# Side-chain changes in a minibinder against a GNAT family N-acetyltransferase

The site on this GNAT family N-acetyltransferase, from a Rhodospirillaceae bacterium, posed a problem of mixed chemistry. A helix presented nonpolar side chains among acidic ones, while nearby loops placed further nonpolar groups beside basic residues. A binder had to cover the greasy surface and also accommodate charges of both signs. Every structure and effect on binding described here came from a predictive model, and none was measured in the laboratory.

Target sequence: MNTALQTLETERLILRPFVAADLAALTPIYGDAAVMAIRKLGVQTPAQTELELVAIIDHWARHGFGLWAVLDRRGGALLGECGLRYRAPVQAEDSEIEISYGLATAAWGRGLATEASLAAMAHGFDVIGLTEIVAVAKASNQASHWVMEKLGMHLAETWGRDGLGRVKYIVNAEEFKKPAMRKTIHEAL

Starting binder sequence: PPKGFPGYERGPLPLEDLLEYLFAMVDEGYSREEIIEVIRRNVRNPREQRIILKILEEYIKAKQ

The two are predicted to dock like this:
């Protein structure tokens, strides 16, 4: 796989495809209780993190896009993951494509999830040619809702009950590329 | 088994939901053969299958 062709750069970040050697740096991130508090199964064992990494790399190999390793542009430290994947990779052709991210606590509160996600989504729409991207989150995960709104996504569906509540946000390529969403705010002047 | 198996109602099973389902199968005493069949049905990559089996073995040991 030629990672140089699929590397994204932002003001503060480098996003590159994951490689197997990333396992050592990724393991403590997914072993962190604060990072994983919103996940169904909580913190991951090293074997569970290995499964996740193998699946991420396989997704890149099969589809030409996936979850990026998110690196701090200064010093290259792995901060976590961000990117695009089929929600149901076994039968990917019939499933929605979601934006997903998970960053170490040191990266929180700095707008980095939004910065990474915006770059990933622009690549998905502009380079991969995706037509629509979704995000699914727990209803209680307010931080993810704020990120989705900053990405220009809108609430499409709510589902579940009693702590199992979920929300689905959605955006299509035309809505994402439309400067008028930002211009609409200015045009109201 | 968990209510409303994800693979039947909303399409194929995400790996996290598959692991949750497999842990429940272990807890309920399903045979190794039955568990392997669920893995094979939901996971095409043989390397992922082997890692899932390792995860289940660790889960079983942790409950002893």
């Amino acid at each position: 796989m030629n990672t140089a062709l699929q590397t994204l750069e932002t003001e503060r970040l480098i996003l590159r495809p994951f490689v197997a050697a990333d396992l050592a740096a990724l393991t403590p991130i997914y072993g962190d209780a604060a990072v994983m508090a919103i996940r169904k199964l909580g913190v991951q064992t090293p074997a569970q993190t290995e499964l996740e990494l193998v699946a991420i790399i396989d997704h890149w190999a099969r589809h030409g896009f996936g979850l990026w390793a998110v690196l701090d542009r200064r010093g290259g430290a792995l901060l976590g993951e961000c990117g695009l994947r089929y929600r149901a990779p076994v039968q990917a052709e019939d499933s929605e494509i979601e934006i997903s991210y998970g960053l170490a606590t040191a990266a929180w509160g700095r707008g980095l999830a939004t910065e990474a996600s915006l770059a990933a989504m622009a690549h998905g729409f502009d380079v991969i040619g995706l037509t629509e991207i979704v995000a699914v989150a727990k209803a209680s995960n307010q931080a993810s809702h704020w990120v989705m709104e900053k990405l220009g996504m809108h609430l499409a569906e709510t589902w579940g009950r009693d702590g199992l509540g979920r929300v689905k946000y959605i955006v299509n390529a035309e809505e994402f590329k439309k400067p008028a969403m930002r211009k609409t705010i200015h045009e109201a002047l | 088994p968990p209510k409303g198996f994800p693979g039947y109602e909303r399409g194929p099973l995400p790996l996290e939901d598959l692991l949750e389902y497999l842990f429940a199968m272990v807890d309920e005493g399903y045979s190794r053969e039955e568990i392997i069949e669920v893995i094979r049905r939901n996971v095409r990559n043989p390397r992922e299958q082997r890692i899932i089996l390792k995860i289940l073995e660790e889960y079983i040991k942790a409950k002893q």

In the starting model of the 64-residue binder, helix 1 lay against the target's Lys40, Leu41 and Leu51, and helix 3 ran along the target helix from Ala47 to Ala55. Each round changed the working design, meaning the best design up to that point, and was judged against it.

## Round 1: R10T and E48D

The binder's Arg10, in a loop, had no steady target contact. Its Glu48, in helix 3, rested on the target's Leu51, Val54 and Ala55, close to the like charge of Asp58. With both replaced, predicted affinity was far lower, and the pair was discarded.

The model could not place this variant confidently. Aspartate keeps the negative charge but has one less methylene to lay on a nonpolar surface, a plausible cost, although R10T may also have contributed.

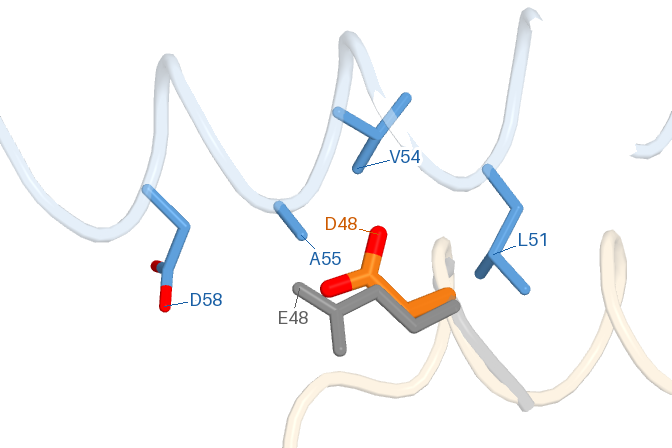
E48D near the target's Leu51, Val54, Ala55 and Asp58, with the old side chain gray, the new one orange and target residues blue. Each close-up shows one of several predicted models, with close polar atoms joined by dashes; some don't hold up in repeat predictions, and the text doesn't count them.

## Round 2: R10N

The binder's Arg10, which had no regular partner on the target, was changed alone to asparagine. This was expected to enhance affinity, and the variant became the working design.

Asn10 formed no steady contact either, so the contacts did not explain the gain.

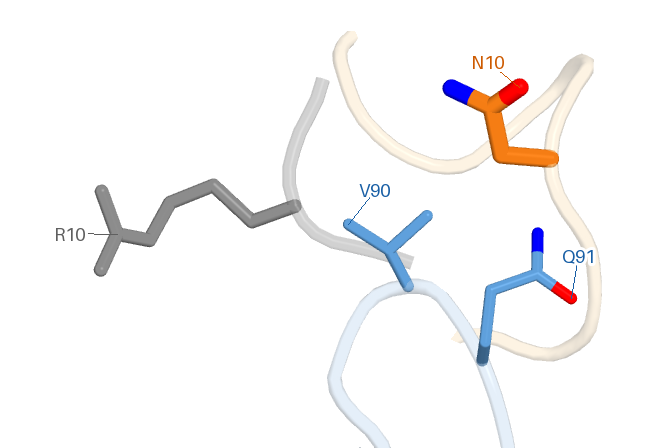
R10N, with the target's Val90 and Gln91.

## Round 3: L19F and E48D

Leu19 in binder helix 1 lay against the target's Leu41 and Leu51, while Glu48 covered Leu51, Val54 and Ala55 near Asp58. Substituting phenylalanine and aspartate made the binder much less likely to bind, by the model, and neither was kept.

No reliable binding pose emerged. E48D had now appeared in two such variants, which cast suspicion on the shorter acid, but a rigid ring between two target leucines could also have fitted poorly.

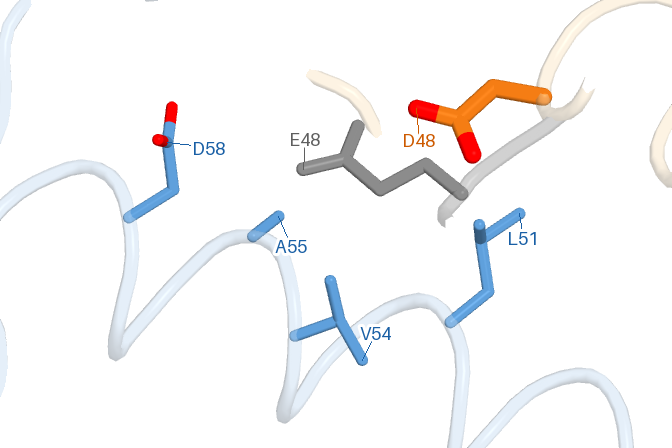
E48D beside the target's Leu51, Val54, Ala55 and Asp58.

## Round 4: R47E and K54R

Both changes lay in binder helix 3. Arg47 formed a salt bridge with the target's Glu50 and touched Val54, while Lys54 rested on the target's Ala47. The pair was predicted to be helpful and was carried forward.

Arg54 took over the salt bridge to Glu50. Glu47 still touched the target's Val54 but brought a like charge near Glu50. Pairing with that acid from position 54 may have offered better geometry, outweighing any repulsion, though neither change was tested alone.

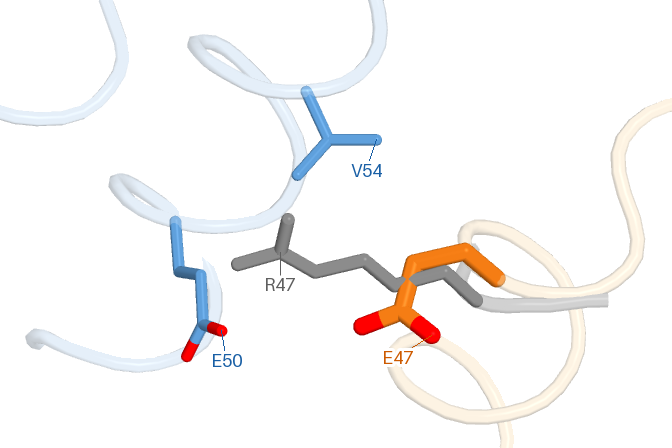
R47E, with the target's Glu50 and Val54.

## Round 5: F5L and E48M

The binder's loop residue Phe5 had no lasting contact with the target, whereas Glu48 still lay over Leu51, Val54 and Ala55 near Asp58. With leucine and methionine in their places, predicted affinity was higher, and both entered the working design.

Met48 covered the same nonpolar residues without bringing a negative charge toward Asp58. Leu5 made no steady contact, and the binder's Pro12 lost its contact with the target's Val90. A long, uncharged side chain probably suited this patch, which would also fit the results with the short, charged aspartate. A contribution from F5L could not be excluded.

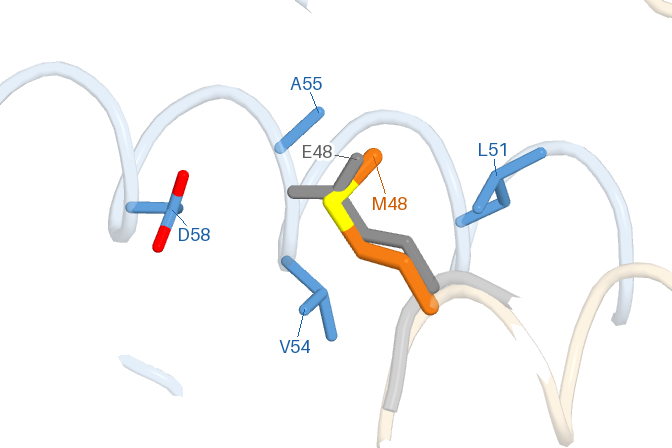
E48M, with the target's Leu51, Val54, Ala55 and Asp58.

## Round 6: E37K and N45L

Glu37 in binder helix 2 had no steady partner, and Asn45, in the following loop, hydrogen-bonded to the target's Asp58. Lysine and leucine at these positions were predicted to be harmless but brought no gain, so the working design stood.

Lys37 remained unengaged, Leu45 leaned on Asp58 without the hydrogen bond, and the binder's Ile51 lost contact with the target's Val54. The hydrogen bond therefore seemed dispensable, at least in this combination.

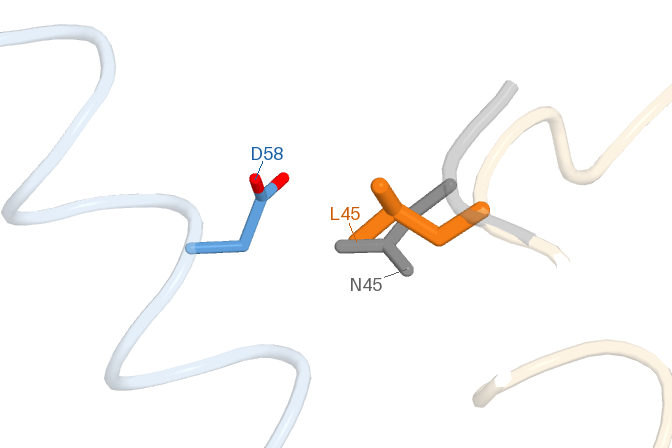
N45L next to the target's Asp58.

## Round 7: G7N

Gly7, a binder loop residue without steady target contacts, became asparagine. Predicted affinity was essentially unchanged, and glycine was retained.

Asn7 did not engage the target either, and the loop apparently tolerated the added side chain.

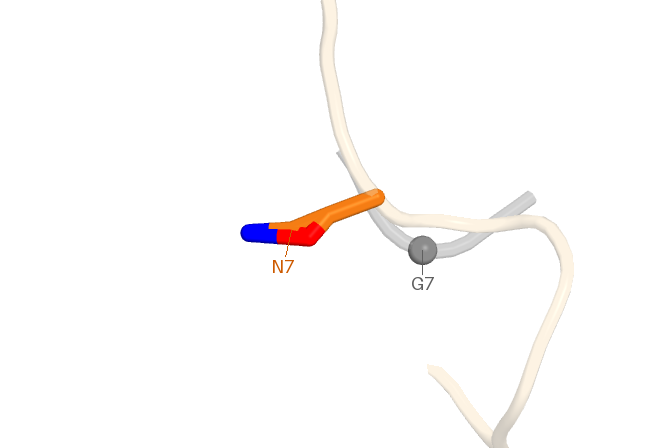
G7N, with no target residue close enough to be drawn.

## Round 8: E58A

Glu58 in binder helix 3 only grazed the target's Thr45 and Ala47. Trimming it to alanine was expected to hurt, and the change was dropped.

Ala58 had no steady contact, while the binder's Asn45 gained packing against the target's Asp58. The faint contacts lost offered little explanation. The glutamate may have contributed through longer-range electrostatics or by stabilizing its own helix.

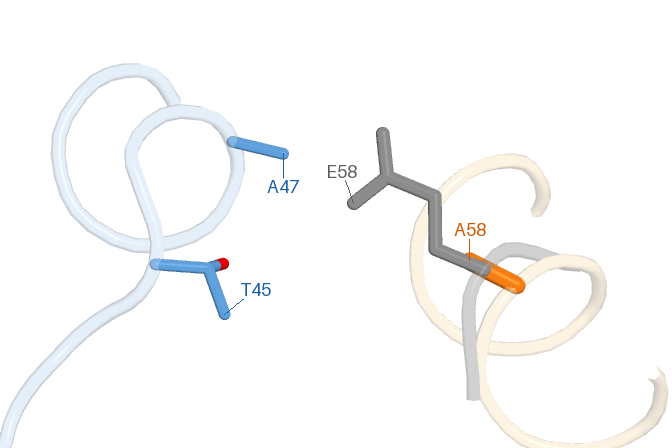
E58A, with the target's Thr45 and Ala47.

## Round 9: E16K and N45H

Glu16 in binder helix 1 hydrogen-bonded to the backbone of the target's Lys40 and Leu41 and lay against both residues. Asn45 hydrogen-bonded to the target's Asp58. Introducing lysine and histidine was expected to reduce affinity sharply, and both were rejected.

Lys16 and His45 stayed against their partners without those hydrogen bonds. The binder also lost the salt bridge from Asp17 to Lys40, along with the packing of Leu19 on Leu41 and Glu20 on Lys40. Since round 6 had tolerated losing the Asn45 hydrogen bond, E16K was the likelier cause. A lysine side chain cannot accept backbone hydrogen bonds as a carboxylate does, and it would also repel Lys40.

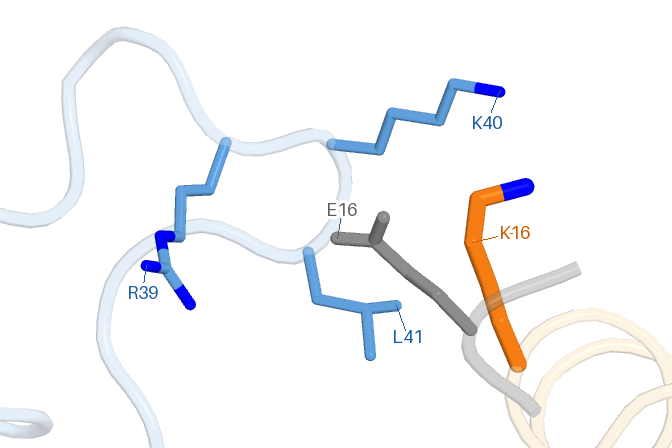
E16K beside the target's Arg39, Lys40 and Leu41.

## Round 10: R41L and N42S

In binder helix 2, Arg41 brushed the target's Gln91 and Asn42 rested against it. With leucine and serine there, the binder was about as likely to bind, by the model, and the working design was left alone.

Leu41 had no steady contact, and Ser42 only skimmed the target's Val90. The contacts with Gln91 probably contributed little.

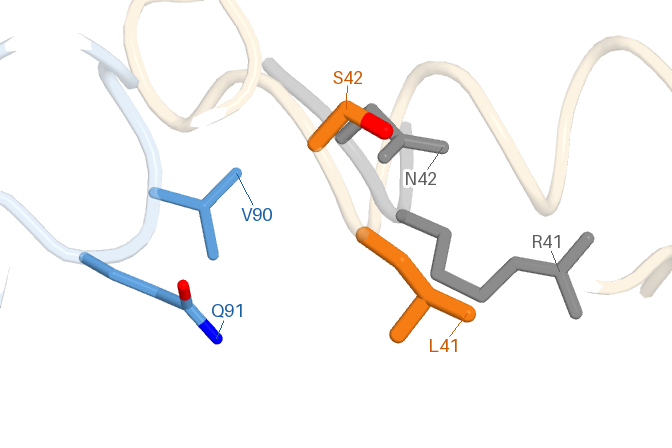
R41L and N42S near the target's Val90 and Gln91.

## Round 11: D17E and I51P

Asp17 in binder helix 1 formed a salt bridge with the target's Lys40, and Ile51 in helix 3 sat on the target's Glu50, Leu51 and Val54. The move to glutamate and proline was predicted to be very harmful and was not adopted.

The model found no convincing placement. Proline lacks the backbone NH needed within a helix, so it may have distorted helix 3 as well as removing the isoleucine's packing. D17E preserved charge and seemed the milder change, but it was not isolated.

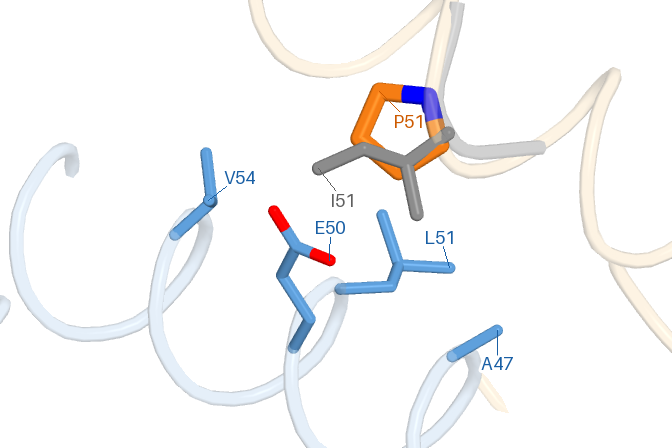
I51P, with the target's Ala47, Glu50, Leu51 and Val54.

## Round 12: E16M and L19F

The binder's Glu16 held the backbone of the target's Lys40 and Leu41, while Leu19 spanned Leu41 and Leu51. Predicted affinity was much lower with methionine and phenylalanine, and the pair was set aside.

Met16 touched only Leu41, without the hydrogen bonds, and Phe19 touched only Leu51. The binder's Arg44 no longer lay near the target's Arg62, but any relief of repulsion was evidently insufficient. Either change could have loosened the hold of helix 1 on the target loop.

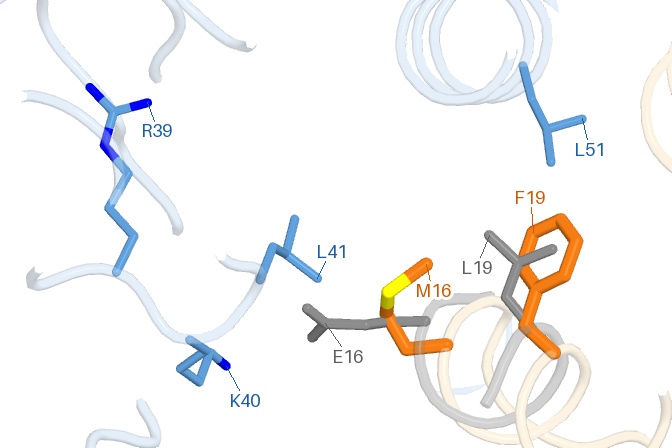
E16M and L19F, with the target's Arg39, Lys40, Leu41 and Leu51.

## Round 13: L19F and R44E

Leu19 of the binder contacted the target's Leu41 and Leu51, and the loop residue Arg44 sat near the like charge of the target's Arg62. Phenylalanine and glutamate at these positions were expected to hurt considerably, so the working design remained.

Glu44 formed a salt bridge with Arg62, and the binder's Pro12 regained contact with Val90. However, Phe19 again missed Leu41, and Glu16 lost its packing on that residue too. The ring may have disturbed the fit around Leu41 by more than a new salt bridge could repay. The effect of R44E alone remained unknown.

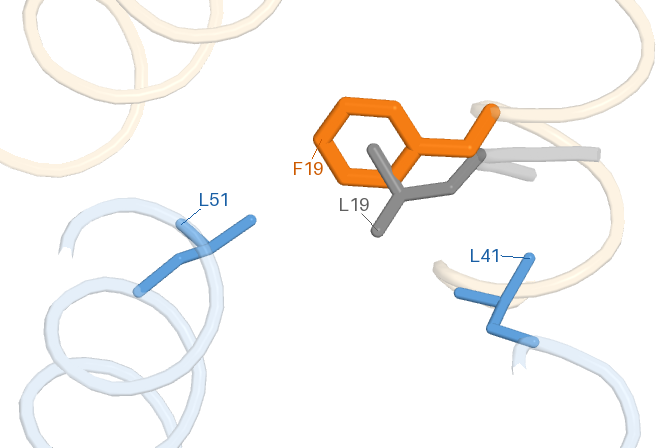
L19F, with the target's Leu41 and Leu51.

## Round 14: L15Q and E58M

Leu15 in binder helix 1 nestled against the target's Leu51 and Val90, and Glu58 lightly touched Thr45 and Ala47. With glutamine and methionine, the variant was far less likely to bind, by the model, and was abandoned.

Its position on the target was uncertain. A polar amide between two nonpolar side chains was probably costly, and round 8 suggested that losing Glu58 added to the penalty.

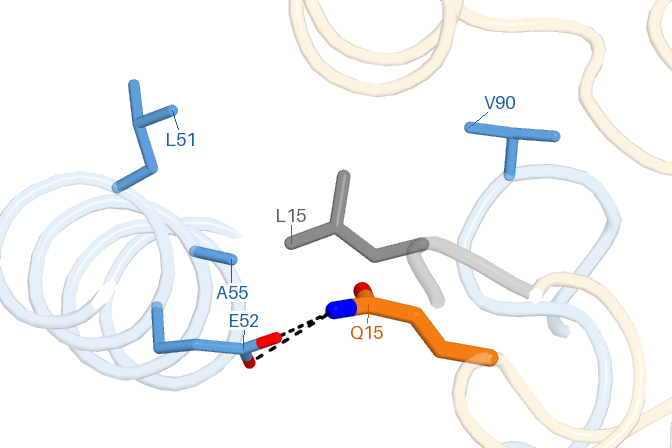
L15Q, with the target's Leu51, Glu52, Ala55 and Val90.

## Round 15: I51V and E58I

In binder helix 3, Ile51 covered the target's Glu50, Leu51 and Val54, while Glu58 grazed Thr45 and Ala47. Changing them to valine and isoleucine was expected to reduce affinity greatly, and neither was retained.

Val51 kept Glu50 and Leu51 but no longer reached the target's Val54. Ile58 just brushed Ala47, and the binder's Asn45 gained packing on Asp58. Because round 6 had tolerated losing the same Val54 contact, that loss alone was a weak explanation. Removing Glu58 and introducing the helix-disfavoring valine may both have mattered.

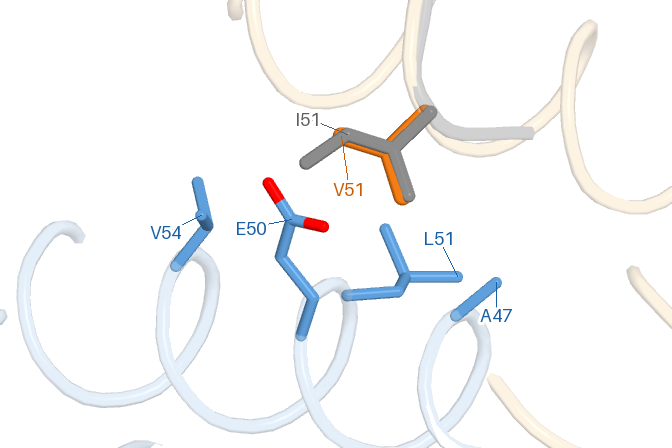
I51V against the target's Ala47, Glu50, Leu51 and Val54.

## Round 16: E28Q

Glu28 in binder helix 1, which had no steady contact with the target, became glutamine. The change was expected neither to help nor to hurt appreciably and was not carried forward.

Gln28 was likewise unengaged, suggesting that charge mattered little at this position.

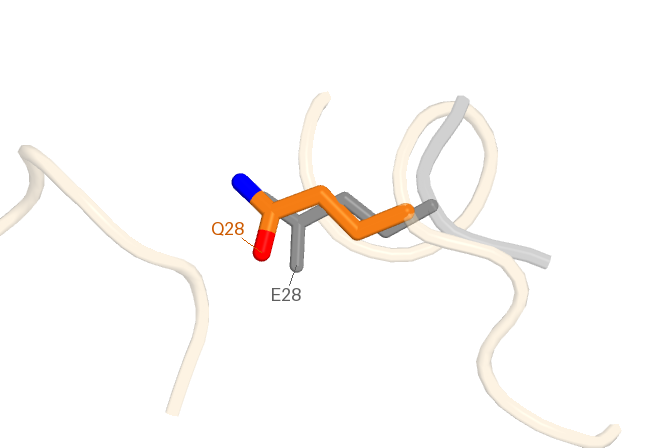
E28Q, with no target residue near enough to be shown.

## Round 17: E16L and V43Y

The binder's Glu16 hydrogen-bonded to and packed against the target's Lys40 and Leu41, and its loop residue Val43 touched the target's Val90. Leucine and tyrosine together were predicted to be strongly harmful, leaving the working design as it was.

Leu16 kept only the contact with Leu41, Tyr43 stayed on Val90, and the binder's Leu15 gained a contact with the target's Glu52. Like lysine and methionine before it, leucine could not reproduce the backbone hydrogen bonds. That shared loss was the likeliest reason, although every replacement of Glu16 had come with a second change.

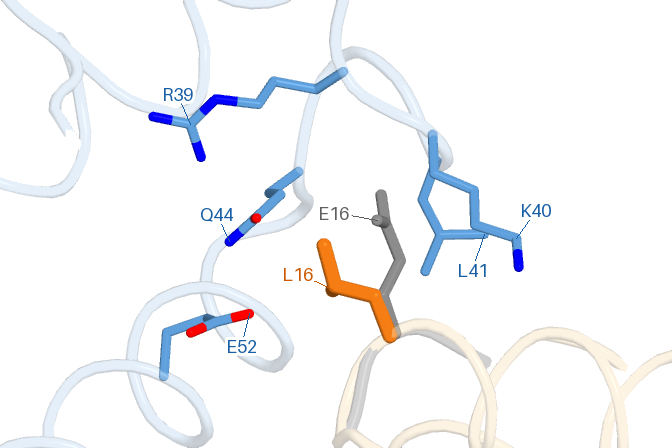
E16L, with the target's Arg39, Lys40, Leu41, Gln44 and Glu52.

## The final design

The best design overall came from round 5 and carried F5L, R10N, R47E, E48M and K54R. Its predicted affinity was far higher than that of the starting binder, and its interface was modelled with confidence.

Final binder sequence: PPKGLPGYENGPLPLEDLLEYLFAMVDEGYSREEIIEVIRRNVRNPEMQRIILRILEEYIKAKQ

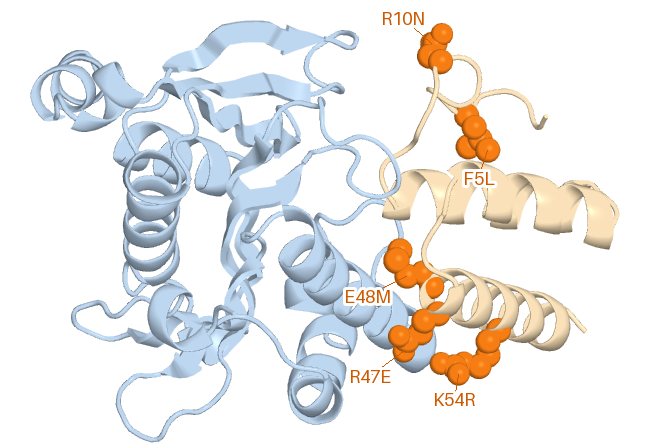
The final complex, with the target pale blue, the binder pale orange and the side chains that differ from the start as orange spheres.

## What the predictions favored at this site

The predictions favored a nonpolar center around the target's Leu51, covered by the binder's Leu15, Leu19, Met48, Ile51, Ile52 and Ile55. The preferred design had leucines at 15 and 19, a long uncharged side chain at 48 and isoleucine at 51. Variants with Gln15, Phe19, Asp48, Val51 or Pro51 all had much lower predicted affinity, though each carried a second change.

Around that center, the model favored Glu16 hydrogen-bonding to the backbone of the target's Lys40 and Leu41, with Asp17 and Glu20 pairing with Lys40. On helix 3 it favored Arg54 opposite the target's Glu50, introduced together with Glu47, and retention of Glu58 despite its faint contacts. Asn10 was preferred to arginine for reasons the contacts did not reveal, while positions 7, 28, 37, 41, 42 and 45 each tolerated a substitution. Above all, the predictions argued against basic or nonpolar replacements for Glu16, an aromatic ring at 19, and polar or helix-breaking residues in the nonpolar center.